A nanobody against the transcriptional regulator YwnA

Our target was YwnA, a helix-turn-helix transcriptional regulator from Alphaproteobacteria. The site was a largely helical surface, formed mostly by the C-terminal stretch of the chain.

Here is the target: MAANSLLASAVQALCVIAWRGAEGANAELLARSLDTNPVVVRRILKALERNGLVRLRPGRHGGVELSRSPADISLDEVYRAVEPKGALFVLRERGNARCPVQRAMTVALPPVFRAADEAVADVLRQTSLAMLAQQAAPPG

And here is the starting nanobody: QVQLQESGGGLVQPGGSLRLSCAASGDVSGAYYRGWYRQSPGKQRELVATIAKIGLTQHVYSVKGRFTISRENAKNAWYLQMNSLKPEDTGVYYCHAKLSRYGNSWGQGTQVTVSS

A model of the two together, with the target as the first chain:
Amino acid sequence: MAANSLLASAVQALCVIAWRGAEGANAELLARSLDTNPVVVRRILKALERNGLVRLRPGRHGGVELSRSPADISLDEVYRAVEPKGALFVLRERGNARCPVQRAMTVALPPVFRAADEAVADVLRQTSLAMLAQQAAPPG
Amino acid sequence: QVQLQESGGGLVQPGGSLRLSCAASGDVSGAYYRGWYRQSPGKQRELVATIAKIGLTQHVYSVKGRFTISRENAKNAWYLQMNSLKPEDTGVYYCHAKLSRYGNSWGQGTQVTVSS
């Protein structure tokens, strides 16, 4: 079973930005931290910017900075920014409509799936970016 | 408005232990998280440890292995057990609760001094 790593990548990018503080961060630094290319990083950063979590600054002293204190950013907000549709489970596209069990599942499963999605969101709201960023040894 | 009160601070020698307590005036079991911060002289207030609603604990790098956060929901209380104290742990310790998306509460602070 493959795990979705997009949330982890976005969280690590944000933590590096927080960890760097005044020294600043850019897509190239973040790509080195994530061991990926800057194109992937810039796509993540655009999703984060659209959702008010970072600001992208052009120019000689440009780069990326957090829009809010790391203490005020929950992992749920990061998740919604990079996974806006957010569904962990979806109904099968195919099924035998003549089967009474198939018909019952079309009605019965969606509220269970929504409850699971809400439980995940609730857990993610319990962790701030600051809590994670401050697990690393301070710079220098 | 939930009110928070710290206790248990004091003067202790390096290597010693203290246990801080935070008492809340109301039910905090549903808080997103509760925690401890500290402020050393000349520095900004910094995170020390948190405990989430589900019970997950997190401790910052400088205190891992020495400090342990815990809670008693029936008493609306949480604690910071501080072992192997060092002079750099000196500061005012504040308890904090993130009660909801918009709700934060802070205690008044208790002094911890680690000195020989």

Every structure and binding outcome I describe came from computation, and none was measured. Residues are numbered sequentially along each chain, with no antibody numbering scheme, and each round began from the best design so far.

Round one tried Thr50→Ile in CDR2, where the threonine rested against the target's Met131. The consequence for predicted binding was a steep decline. The variant found no reliable pose, so I can only suggest that the larger side chain lacked room. The starting design stayed.

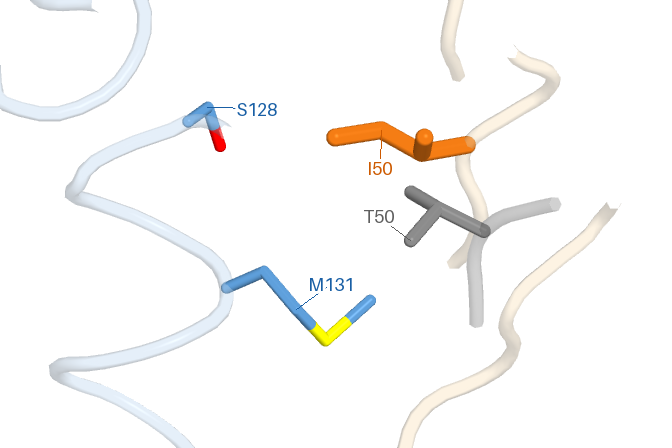
Thr50→Ile, with the old side chain in gray, the new one in orange, and the target's Ser128 and Met131 in blue. Only one of the repeated predictions is pictured each time, with dashes for its possible hydrogen bonds; the text follows the consensus of the predictions, so the two can differ.

Round two made Tyr32→Leu in CDR1, replacing a ring that lay against the target's Arg125. The way I see it, this was a gain for predicted binding. Leucine kept that contact and added the target's Gln126, perhaps because a compact hydrophobic group fitted better along the carbon stems of those polar residues. The change was carried forward.

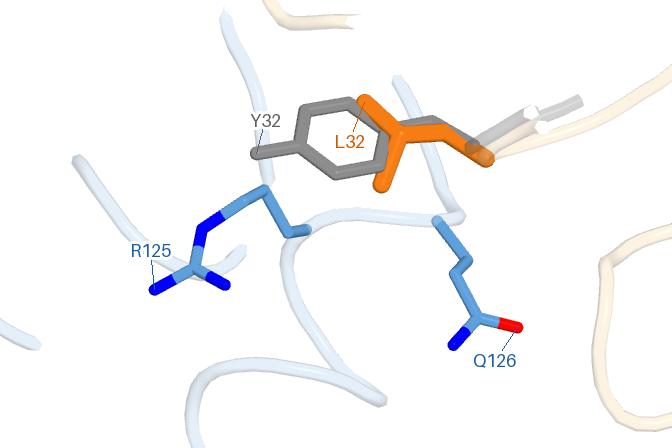
Tyr32→Leu beside the target's Arg125 and Gln126.

Round three combined Leu32→Met + Arg101→Leu. Leu32 touched the target's Arg125 and Gln126, while Arg101, in CDR3, formed a salt bridge with the target's Glu77 and lay near its like-charged Arg68. The pair was evaluated for its effect on modelled binding, and the call was unfavorable. Methionine kept only Arg125, and Leu101 made no lasting contact. Losing either Gln126 or the salt bridge could have been responsible, and neither change was kept.

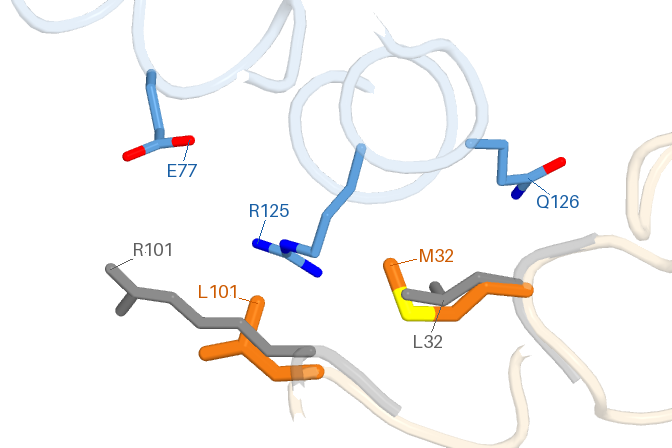
Leu32→Met + Arg101→Leu with the target's Glu77, Arg125 and Gln126.

Round four brought Tyr33→Ala + Ile54→Phe. Tyr33, in CDR1, leaned on the target's Gln126 and Met131. Ile54, in CDR2, met the target's Val123 and Gln126, with a backbone hydrogen bond to the latter. What this pair did, basically, was reduce predicted binding sharply, and it was dropped. No dependable pose emerged. Alanine may have left a gap, or phenylalanine may have crowded the helix.

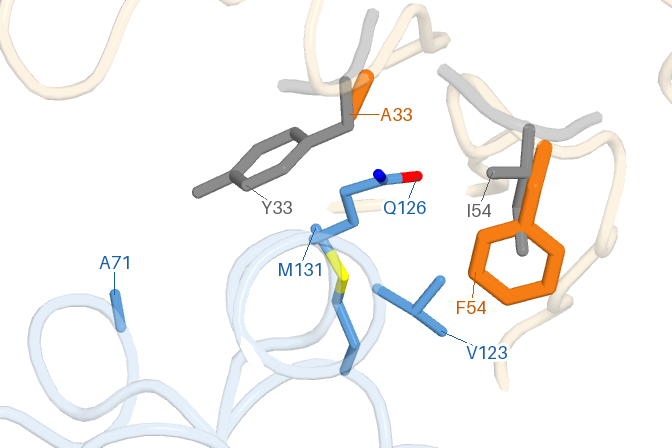
Tyr33→Ala + Ile54→Phe with the target's Ala71, Val123, Gln126 and Met131.

Round five tried Lys53→Arg + Gln58→Leu, both in CDR2. Lys53 had a salt bridge to the target's Asp122, plus packing and a backbone hydrogen bond with its Gln126. Gln58 hydrogen-bonded to the target's Gln135. Computed affinity improved over the best design so far, and both changes stayed. Arginine preserved the lysine's contacts, Leu58 traded the hydrogen bond for contact with the target's Met131, and framework Leu47 picked up the target's Gln134. Extra hydrophobic packing is a plausible reason, but I cannot divide the credit between the changes.

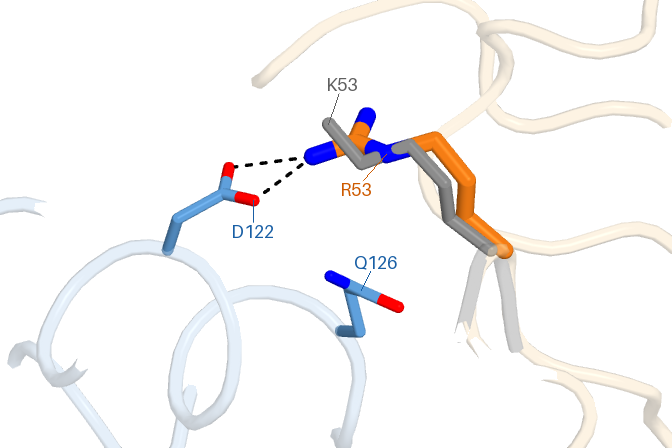
Lys53→Arg beside the target's Asp122 and Gln126.

Round six made Leu32→Phe + Leu58→Met. At that point, Leu32 touched the target's Arg125 and Leu58 its Met131. The predicted consequence was that binding worsened, so both leucines remained. Yet Phe32 added the target's Gln126, and Met58 added its Thr127 and Leu132. The contacts did not explain the loss, a reminder that touching more need not mean fitting better.

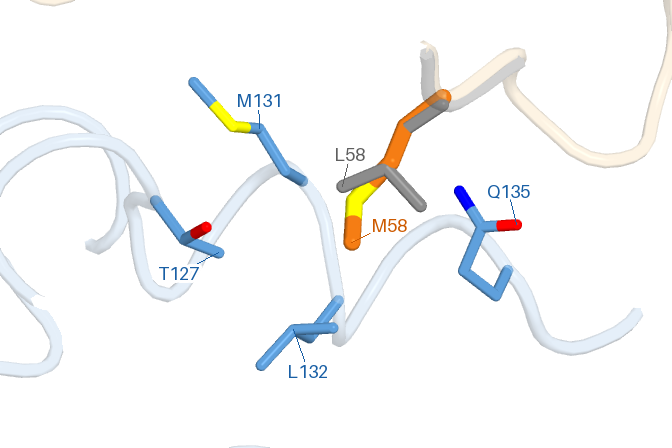
Leu58→Met among the target's Thr127, Met131, Leu132 and Gln135.

Round seven tested Arg53→Asn, at the residue that paired with the target's Asp122 and lay along its Gln126. As I read the prediction, this was a large loss for binding. Asparagine retained the backbone hydrogen bond to Gln126 but gave up the salt bridge and the packing, suggesting that length and positive charge mattered here. Arginine stayed.

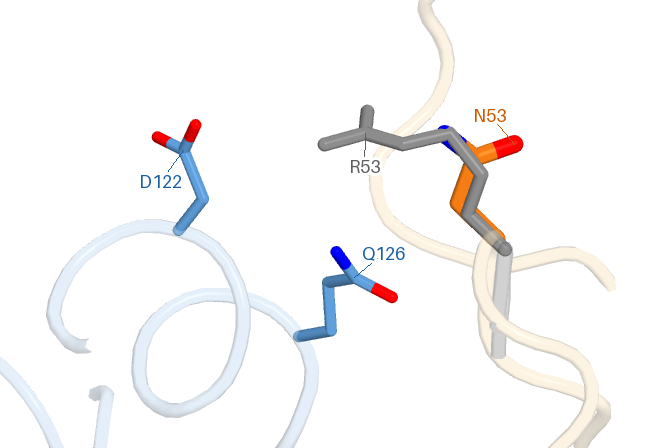
Arg53→Asn beside the target's Asp122 and Gln126.

Round eight combined Leu58→Phe + Gly103→Arg. Leu58 sat against the target's Met131, while Gly103, in CDR3, had no consistent partner. When predicted binding was evaluated, the call was favorable, and both changes were carried forward. Phe58 spread across the target's Thr127, Met131, Leu132 and Gln135, whereas Arg103 found no regular contact. The broad ring probably suited this partly hydrophobic patch, although neither change was tried alone.

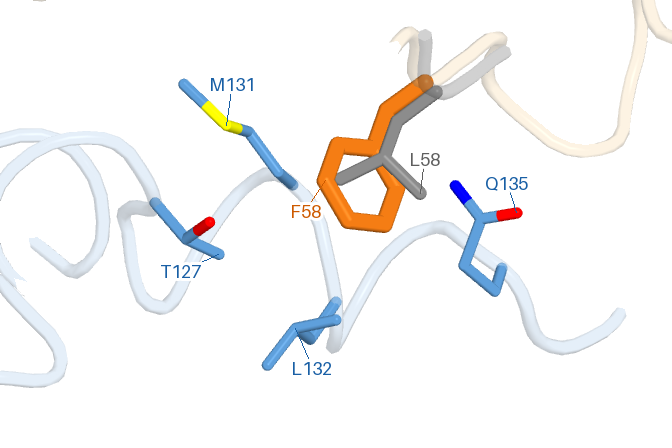
Leu58→Phe among the target's Thr127, Met131, Leu132 and Gln135.

Round nine tried Tyr33→Val + Leu56→Asn. Tyr33 contacted the target's Gln126 and Met131, and Leu56, in CDR2, only grazed its Thr127. Basically, the pair cut modelled binding severely, and it was discarded. Both new residues kept their predecessors' partners, but framework Lys64 lost its hydrogen bond to the target's Gln135. Valine may have filled the ring's space poorly, though asparagine could also have contributed.

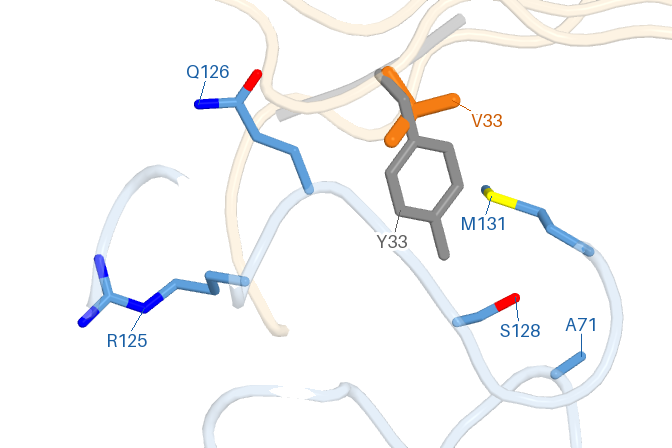
Tyr33→Val with the target's Ala71, Arg125, Gln126, Ser128 and Met131.

Round ten made Thr50→Glu, at the threonine next to the target's Met131. Expected affinity was greatly diminished versus the best design so far, which stood. Glutamate still touched Met131, but the binder's Leu32 lost the target's Gln126, and Phe58 and Lys64 both lost the target's Gln135. I suspect that a longer, charged side chain against nonpolar methionine unsettled the wider interface.

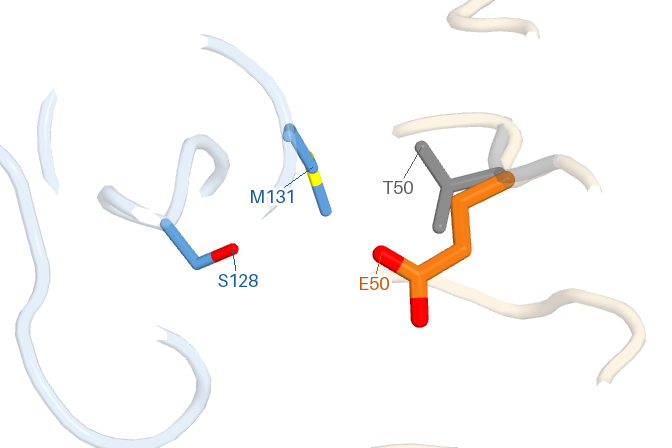
Thr50→Glu beside the target's Ser128 and Met131.

Round eleven tested Phe58→Gly, at the ring covering the target's Thr127, Met131, Leu132 and Gln135. The consequence was weaker predicted binding, and phenylalanine stayed. Glycine merely brushed Met131 and Gln135. The binder's His59 and Lys64 also lost their hydrogen bonds to Gln135, and its Leu32 lost the target's Gln126, so the ring seems to have steadied contacts beyond its own.

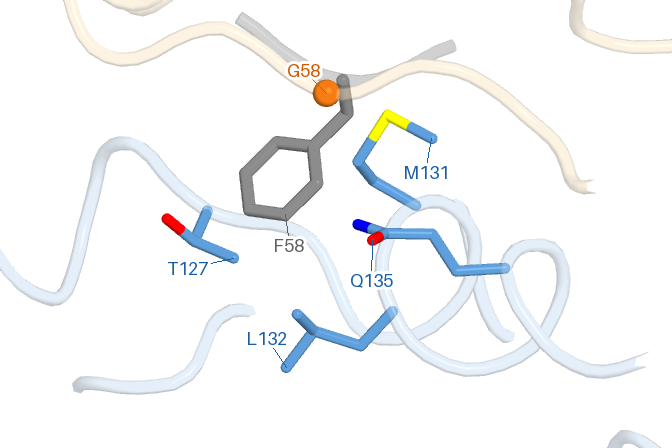
Phe58→Gly among the target's Thr127, Met131, Leu132 and Gln135.

Round twelve tried Phe58→Lys, replacing the same ring on the same patch. To my eye, this was a major loss for computed binding, and it was not kept. There was no trustworthy pose to inspect, but placing a charge against the target's Met131 and Leu132 would likely be costly.

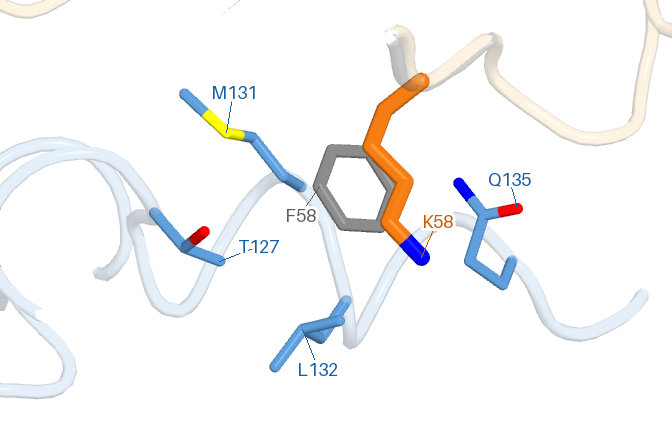
Phe58→Lys, overlaid on the earlier design's pose, with the target's Thr127, Met131, Leu132 and Gln135.

Round thirteen combined Thr50→Ser + Arg101→Lys. Thr50 touched the target's Met131, and Arg101 now lay near the target's similarly charged Arg80. On predicted binding, the call was roughly neutral, so the best design so far was unchanged. Serine kept Met131, Lys101 had no stable partner, and the binder's Leu47 lost the target's Gln134. Another small, uncharged residue was apparently tolerable at position 50.

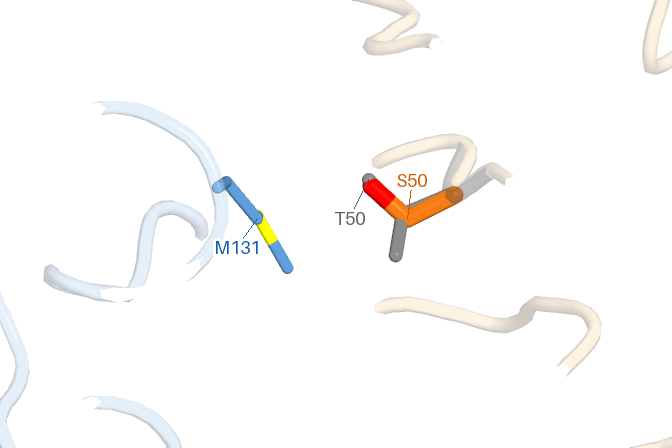
Thr50→Ser beside the target's Met131.

Round fourteen made Tyr33→Ala + Phe58→Ala. Both rings touched the target's Met131, with Tyr33 also on its Gln126 and Phe58 on its Thr127, Leu132 and Gln135. What this did was lower predicted binding drastically, and both rings stayed. Ala33 only skimmed Gln126, and Ala58 hardly reached Met131 and Gln135. The binder's Leu32 lost Gln126, and its His59 and Lys64 lost their hydrogen bonds to Gln135. Methyl groups presumably could not fill the vacated space.

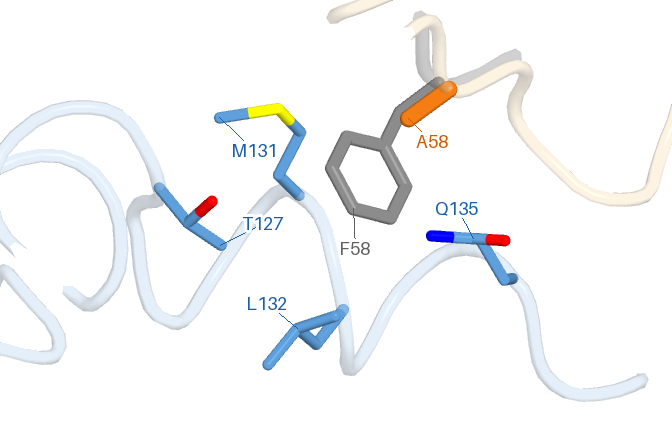
Phe58→Ala among the target's Thr127, Met131, Leu132 and Gln135.

Round fifteen took Tyr33→Ala alone, at the ring resting on the target's Gln126 and Met131. Modelled affinity fell far below that of the best design so far, and the change was rejected. Alanine scarcely met either partner, while the binder's Leu32 lost Gln126 and its Phe58 lost the target's Gln135. This isolated the tyrosine's importance, and I infer that its bulk helped seat both CDR1 and CDR2.

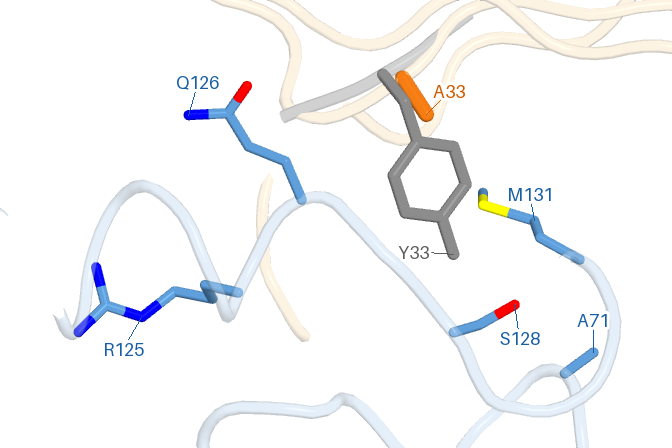
Tyr33→Ala with the target's Ala71, Arg125, Gln126, Ser128 and Met131.

Round sixteen tried Tyr33→Val + Phe58→Ile, exchanging both rings around the target's Met131 for branched side chains. The consequence for predicted binding was a large drop, and neither change was kept. Val33 held only Met131, and Ile58 held Met131 and the target's Gln135. The binder's Leu32 lost the target's Gln126, and His59 lost its backbone hydrogen bond to Gln135. Hydrophobicity alone seemed insufficient without the rings' size and shape.

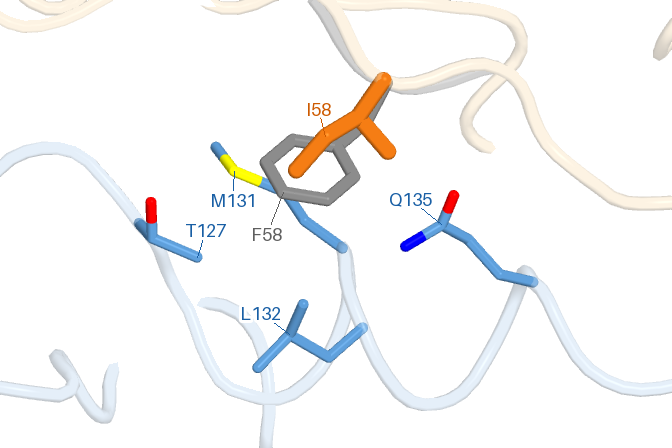
Phe58→Ile among the target's Thr127, Met131, Leu132 and Gln135.

Round seventeen combined Thr50→Ile + Phe58→His. Both old residues touched the target's Met131, and Phe58 also reached its Thr127, Leu132 and Gln135. The way I see it, this was a heavy loss for predicted binding, and the pair was set aside. No convincing pose formed. Thr50→Ile had done the same alone, so histidine's own effect remained unclear.

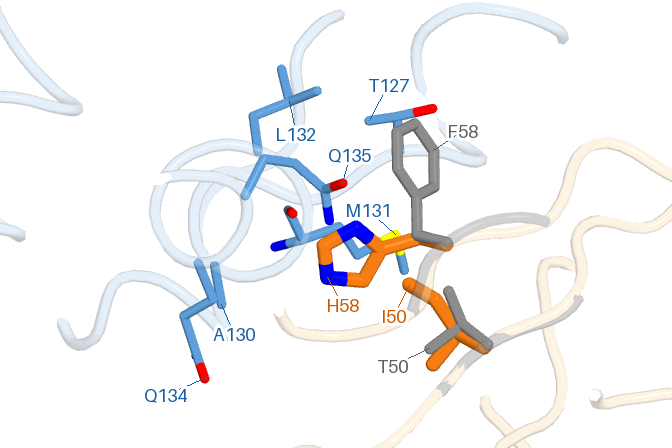
Thr50→Ile + Phe58→His, overlaid on the earlier design's pose, with the target's Thr127, Ala130, Met131, Leu132, Gln134 and Gln135.

The best design overall came from round eight and carried Tyr32→Leu + Lys53→Arg + Gln58→Phe + Gly103→Arg. It was predicted to bind far better than the start, with a confidently modelled interface.

Here is its sequence: QVQLQESGGGLVQPGGSLRLSCAASGDVSGALYRGWYRQSPGKQRELVATIARIGLTFHVYSVKGRFTISRENAKNAWYLQMNSLKPEDTGVYYCHAKLSRYRNSWGQGTQVTVSS

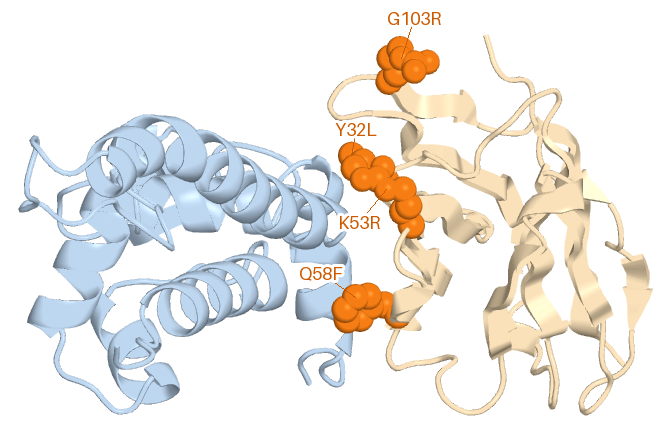
The whole final complex, with the target in pale blue, the binder in pale orange, and side chains that differ from the start as orange spheres.

So what does this target want from a binder? The predictions favored aromatic rings around the target's Met131, with the binder's Tyr33 also meeting the target's Gln126 and Phe58 extending over the target's Thr127, Leu132 and Gln135. On the binder they also favored leucine at 32, a small uncharged residue at 50, and a long, positive side chain at 53 to reach the target's Asp122. The binder's Leu47, Ile54, Val60 and Tyr61 supplied further packing, and its His59, Tyr61 and Lys64 hydrogen-bonded to the target's Gln134 or Gln135, though none of these was changed on its own. CDR3 made little direct contact. The predictions argued against shrinking position 33, putting a larger or charged residue at 50, giving up the salt bridge at 53, and replacing the ring at 58 with something tiny or charged.